# Designing a minibinder against an RnfH family protein

The starting design is a 76-residue minibinder modelled against an RnfH family protein from Undibacterium.

Target: MDKQFMQRIKIELCYALPNASPVLIPLLVESGTKPQQVMAYLSAPQLNDVQSLLQNHSVWAVFGKKKNADYCLLEGDRLELCRPLIADPMSARRLRAKREHKSGKM

Starting design: MTIEEFLERFEENGLPYLFVVEISEEEAEEIMEEYGLELDEDYAENEDGWLIRVYEIDGKYYRFLFDADAEDFFNQ

Structure prediction before any mutation:
Amino acid sequence: MDKQFMQRIKIELCYALPNASPVLIPLLVESGTKPQQVMAYLSAPQLNDVQSLLQNHSVWAVFGKKKNADYCLLEGDRLELCRPLIADPMSARRLRAKREHKSGKM
Amino acid sequence: MTIEEFLERFEENGLPYLFVVEISEEEAEEIMEEYGLELDEDYAENEDGWLIRVYEIDGKYYRFLFDADAEDFFNQ
């Protein structure tokens, strides 16, 4: 089978430090690159930012959909580094149910 | 209102977003169609259990991701 003659793909890396606007970094990476391997293409300040986010358990996503570490990036992907879960889902749903009960039909 | 001022409202209310990204009008329309959303008004849960909303802020479109716990903030 004829392999594509370029081994590089264009992607974007996007992340946000706390309370900051997102940073969007266009990158040209080798085909088959996985999310964490993108770090090899970053400048020192960018690498520090991404390492900090990963130490705080940020999660990889592509176009808002979670991807595991084995995902191979595709041409045009926007790789996003999302913050981890922050609260107990059952507590939020329990509070909502309690509010509805209290306001019940009179 | 700037995007930074908008983000502060979520942080101050103890509801930090998981992620935010500026998107094109075309991507905003695609997301809203996929999930049956209207701009600035509603949210949907994606297959990962994250809540998705699209906002227009200062003439630009943003896609937000939230933890499922944000549902109570959106519903009062």

Every structure and every effect on binding described here comes from computation rather than experiment.

The binder's first strand lies along the target, with Leu18 hydrogen-bonded backbone to backbone with target Arg83. Binder Phe19 and Val21 rest on the target strands carrying Cys14, Arg78 and Glu80, while binder Asn46, Asp48 and Trp50 meet the target's Gly64–Lys66 loop. Binder Glu11, Glu27, Glu34 and Arg63 form salt bridges with target Arg83, Arg78, Lys65 and Glu80, respectively. All mutations are in the binder.

## Step 1: E45Q

Problem: What happens when Glu45, in the second strand, loses its charge?

Solution: E45Q is predicted to be tolerated, and the starting design remains the current lead. Neither side chain holds a steady target contact, which may explain why little changes even though the binder shifts.

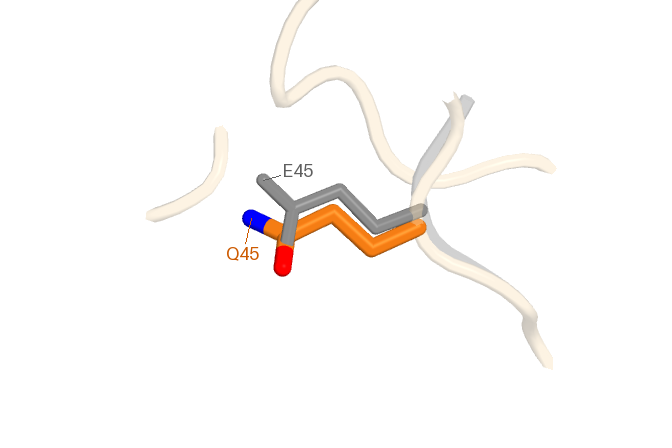
E45Q, with the old side chain gray and the new one orange; target residues, blue in close-ups, are too distant to appear here. Throughout, dashed lines are the polar contacts of just the one model drawn; some don't hold up in repeat predictions, and the text doesn't count them.

## Step 2: F19L

Problem: How does leucine fare in place of the first strand's Phe19?

Solution: F19L is predicted to be advantageous and becomes the current lead. Leucine keeps the ring's contacts with target Cys14, Tyr15, Glu80 and Cys82 but gives up Leu81. The binder repositions, bringing its Leu18 and Trp50 against target Cys82. A smaller side chain may let these neighbours settle closer.

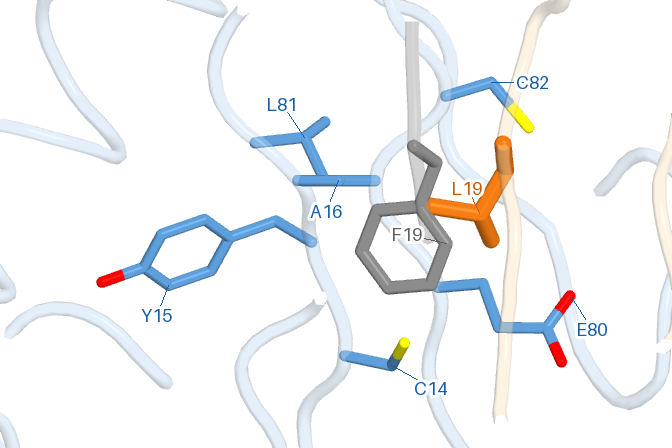
F19L beside target Cys14, Tyr15, Glu80, Leu81 and Cys82.

## Step 3: A68S

Problem: What does adding a hydroxyl to Ala68, in the third helix, do?

Solution: A68S is predicted to be tolerated but is not kept. Neither residue engages the target steadily, and binder Leu18 leaves target Cys82 at no evident cost.

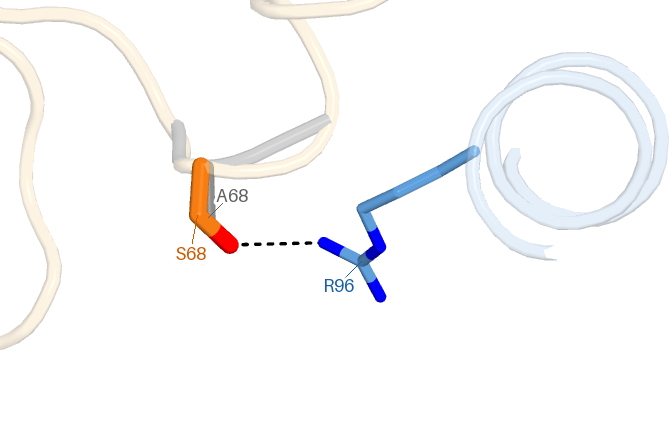
A68S near target Arg96.

## Step 4: F73W

Problem: What follows from enlarging the ring of Phe73, in the same helix?

Solution: The prediction for F73W is neutral, so the current lead stands. Phe73 lies against target Arg96, whereas tryptophan finds no steady partner. A new salt bridge from binder Glu47 to target Lys65 may offset that loss.

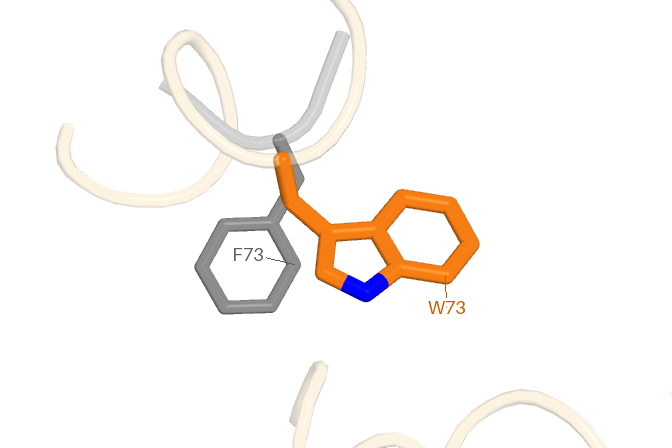
F73W, with no target residue close enough to show.

## Step 5: I23W

Problem: How does the design respond to tryptophan at loop residue Ile23?

Solution: I23W is predicted to be damaging and is dropped. Both side chains merely graze target Arg78. Elsewhere, binder Leu18 loses target Cys82, and binder Arg63 moves away from the like-charged Arg78. These changes do not clearly explain the decline.

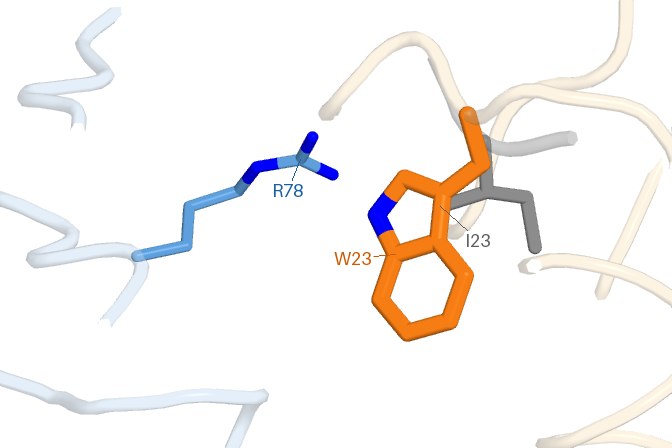
I23W beside target Arg78.

## Step 6: L15I

Problem: Does it matter if loop residue Leu15 becomes its isomer, isoleucine?

Solution: L15I is predicted to be advantageous and joins F19L in the current lead. Neither isomer has a steady target contact. Binder Leu19 loses target Cys14 and Tyr15, and binder Trp50 loses target Gly64, so the contacts do not account for the gain. Branching nearer the backbone might favor a useful loop shape.

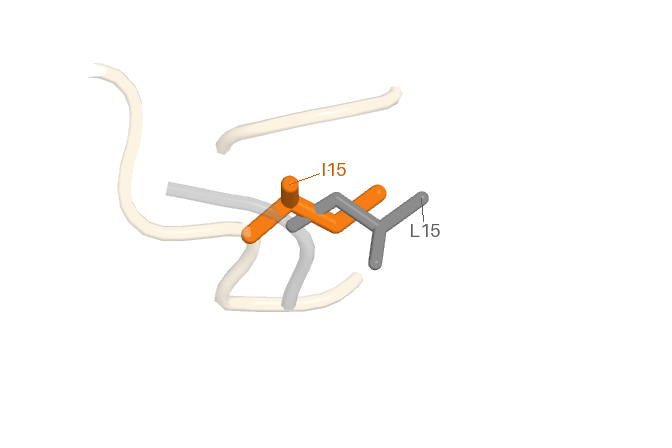
L15I, with no target residue in range.

## Step 7: L7F

Problem: What comes of an aromatic ring at Leu7, in the first helix?

Solution: L7F is predicted to be severely damaging and is discarded. Leucine brushes target Asn19 and Ala20, and phenylalanine only Ala20. The binder shifts, and its Leu19 regains target Cys14 and Tyr15. However, binder Glu4 loses its hydrogen bond to target Ser21, Glu11 its salt bridge to target Arg83, and Asp72 its contact with target Arg96. The bulkier ring plausibly displaces the helix carrying Glu4 and Glu11.

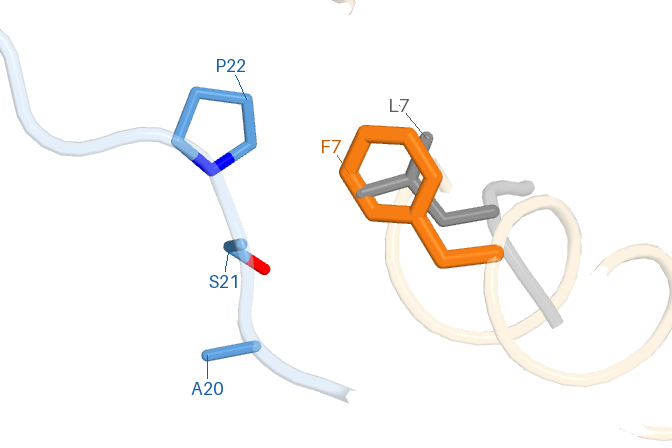
L7F near target Ala20, Ser21 and Pro22.

## Step 8: L18V and E71S

Problem: What if Leu18 in the first strand and Glu71 in the third helix are both shortened?

Solution: Together, L18V and E71S are predicted to be damaging, and neither is kept. Val18 retains the backbone bond to target Arg83 and the contact with Cys82, but rests against Arg83 instead of Leu85. Ser71 loses glutamate's packing and salt bridge with target Arg96. Either loss could be responsible.

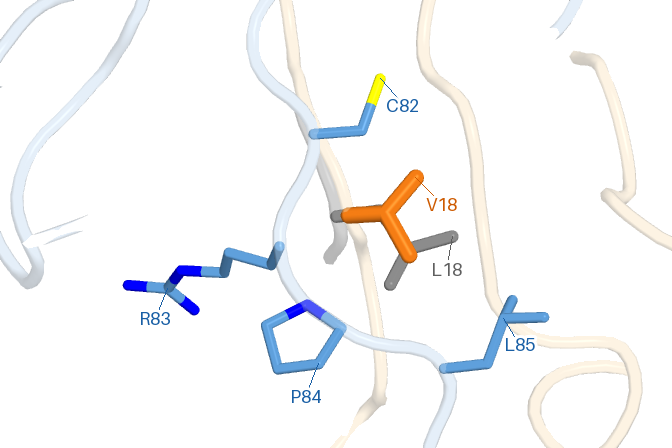
L18V beside target Cys82, Arg83, Pro84 and Leu85.

## Step 9: L19V and E41T

Problem: How do valine at strand residue Leu19 and threonine at loop residue Glu41 fare together?

Solution: L19V with E41T is predicted to be advantageous, and both enter the current lead. Leu19 sits against target Glu80 and Cys82, while valine only skims Cys14, Glu80 and Leu81. Position 41 has no steady target contact before or after. As the binder moves, its Ile3 gains target Pro22 and its Asp72 loses target Arg96. As in step 2, less bulk at position 19 may improve the seating, though neither mutation can be credited alone.

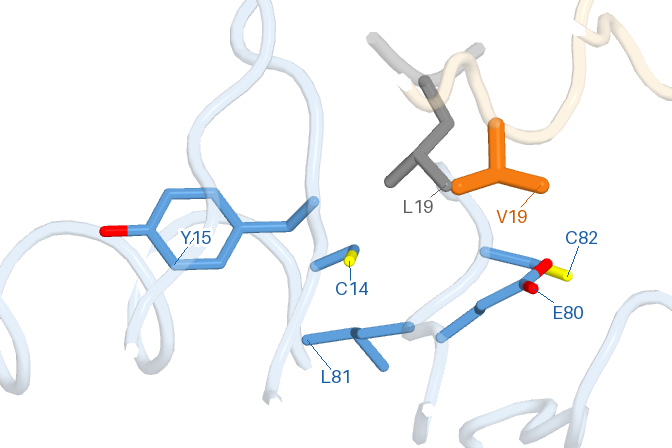
L19V beside target Cys14, Tyr15, Glu80, Leu81 and Cys82.

## Step 10: E47R and R63F

Problem: What results from reversing the charge of loop residue Glu47 while making the fourth strand's Arg63 aromatic?

Solution: E47R with R63F is predicted to be severely damaging, leaving the current lead in place. Beforehand, Glu47 pairs with target Lys65, and Arg63 with target Glu80 despite the nearby target Arg78. The variant cannot be placed reliably on the target, so its contacts are unknown. Removing both charge pairings is a plausible cause, but their shares cannot be separated.

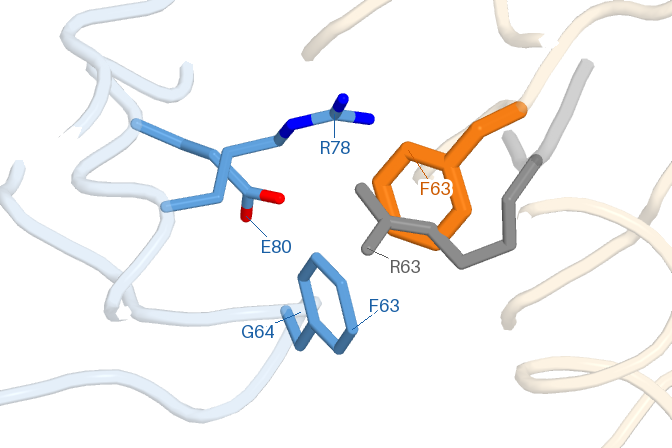
R63F with target Phe63, Gly64, Arg78 and Glu80.

## Step 11: R53I

Problem: What is the effect of isoleucine at the third strand's Arg53?

Solution: R53I is predicted to be damaging and is set aside. Arginine makes only glancing contact with target Met106, and isoleucine has no steady partner. So small a difference leaves the result largely unexplained.

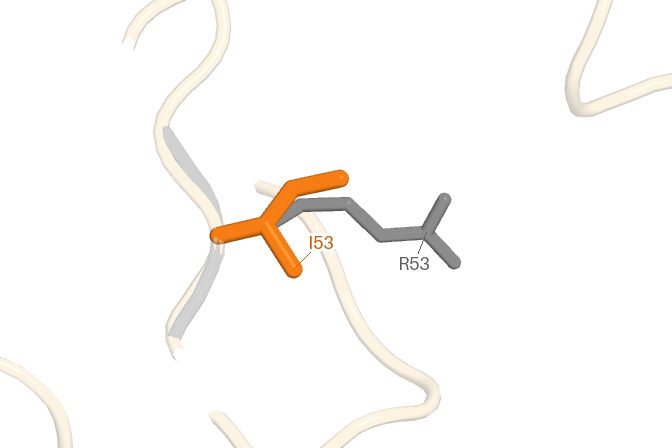
R53I, with no target residue near enough to draw.

## Step 12: E47V

Problem: What if Glu47 alone changes, this time to valine?

Solution: E47V is predicted to be severely damaging and is not carried forward. The salt bridge to target Lys65 disappears and the binder shifts. New contacts from binder Glu11 to target Asn19 and binder Val21 to target Glu80 do not compensate. Together with step 10, this suggests that an acidic side chain suits this position.

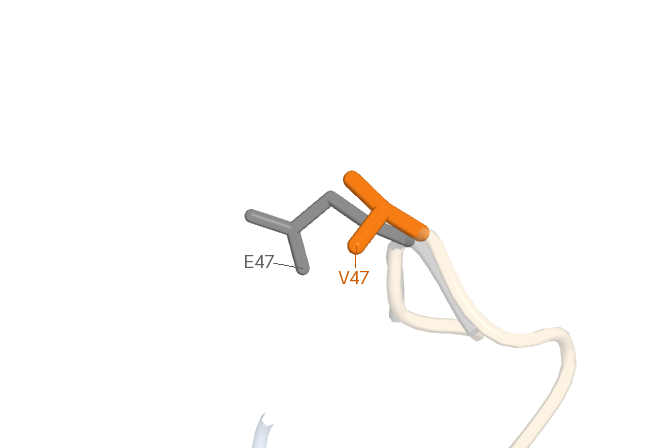
E47V, with no target residue in range.

## Step 13: L18Q and N46Q

Problem: How does glutamine fare at both Leu18 and the second strand's Asn46?

Solution: The combination of L18Q and N46Q is predicted to be severely damaging and is discarded. Gln18 keeps the backbone bond and adds hydrogen bonds to the backbone of target Arg83 and Pro84, but no longer covers Cys82 and Leu85. Gln46 still bonds to target Gly64. The binder shifts, separating its Ile3 from target Pro22 and its Glu47 from target Lys65. Polar bonds may be a poor substitute for leucine's nonpolar packing, although N46Q could contribute.

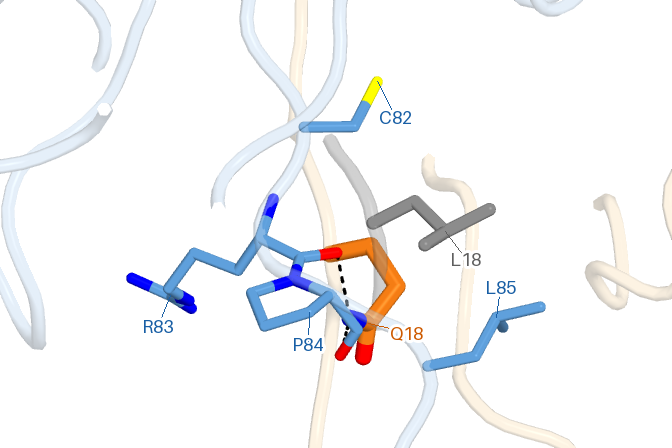
L18Q beside target Cys82, Arg83, Pro84 and Leu85.

## Step 14: D67S

Problem: What happens when loop residue Asp67 becomes serine?

Solution: D67S is predicted to be tolerated, without replacing the current lead. Packing against target Leu85 fades to a light touch, while a shift brings binder Val20 onto target Ala16. The changes may roughly cancel.

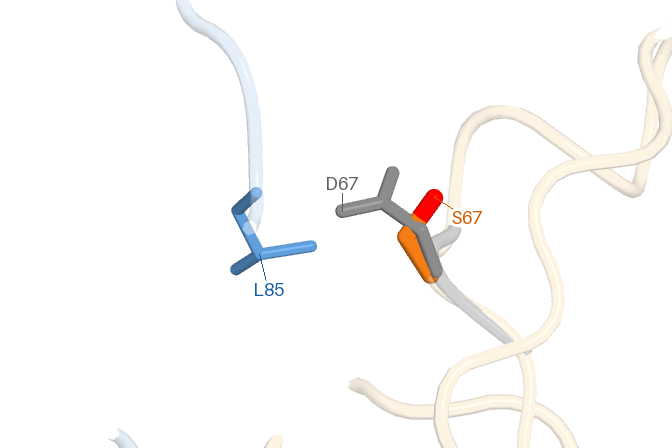
D67S beside target Leu85.

## Step 15: E4D

Problem: What does shortening the first helix's Glu4 do if its charge stays?

Solution: E4D is predicted to be damaging, so glutamate stays. Aspartate preserves the hydrogen bond to target Ser21 but loses the packing against Ala20 and Ser21. Glutamate's extra methylene probably supplies that reach, and it also suits a helix better.

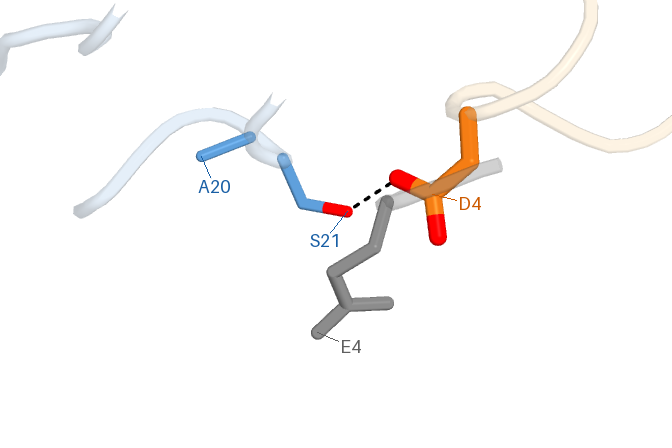
E4D beside target Ala20 and Ser21.

## Step 16: D48A

Problem: What follows from trimming loop residue Asp48 to alanine?

Solution: D48A is predicted to be tolerated, and the current lead is unchanged. Alanine still rests on target Lys66 but loses the hydrogen bond to its backbone. In the shifted complex, binder Val20 gains target Ala16, and binder Glu47 parts from target Lys65. That salt bridge is thus dispensable here, so its loss may not fully explain step 12.

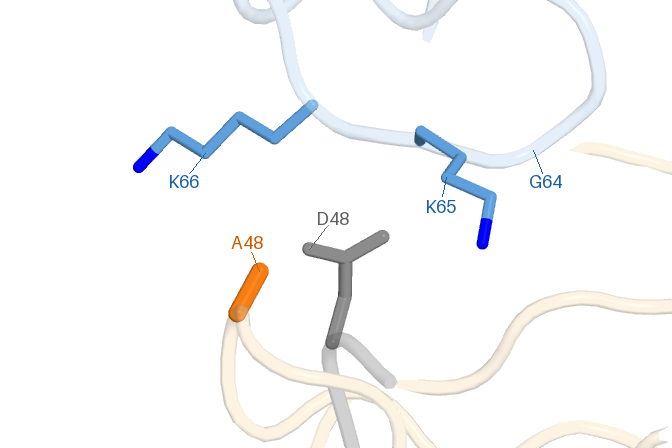
D48A beside target Gly64, Lys65 and Lys66.

## The final design: L15I, F19V and E41T

The best design is the one from step 9, and its predicted binding is far better than the starting design's. It carries L15I, E41T and F19V, the last reached by way of leucine.

Final design: MTIEEFLERFEENGIPYLVVVEISEEEAEEIMEEYGLELDTDYAENEDGWLIRVYEIDGKYYRFLFDADAEDFFNQ

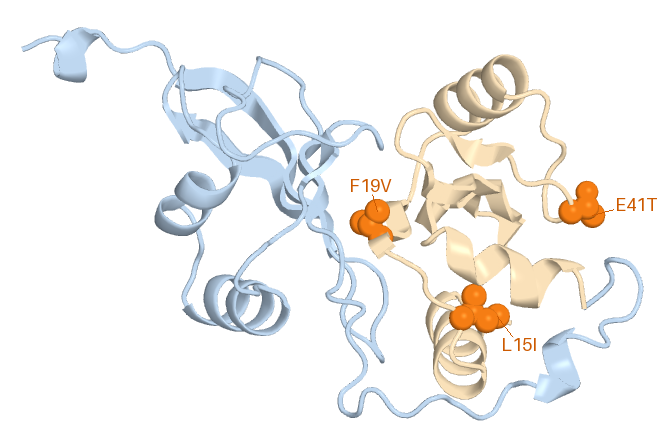
The final complex, with the target pale blue, the binder pale orange and the side chains of L15I, F19V and E41T as orange spheres.

## What this target wants from a binder

The predictions favor a binder strand bonded to the backbone of target Arg83, with leucine at position 18 covering target Cys82 and Leu85. Next door, position 19 does better with a compact aliphatic side chain than with phenylalanine. Isoleucine is preferred to leucine at 15, for reasons the contacts do not reveal.

Around this strand, the models favor glutamate at binder position 4, reaching target Ala20 and Ser21, and at 47, facing target Lys65. Binder Trp50 packs beside the target's Gly64–Lys66 loop, and binder Glu11, Glu27 and Glu34 meet positive target side chains, though none of these is varied. Binder Asn46 and Arg63 add polar contacts but are changed only alongside other mutations.

The predictions argue against aromatic bulk at binder positions 7 and 23, shortening Glu4, removing the acid at 47 and replacing Arg53 with isoleucine. On the weaker evidence of paired mutations, they also disfavor a shorter or polar residue at 18.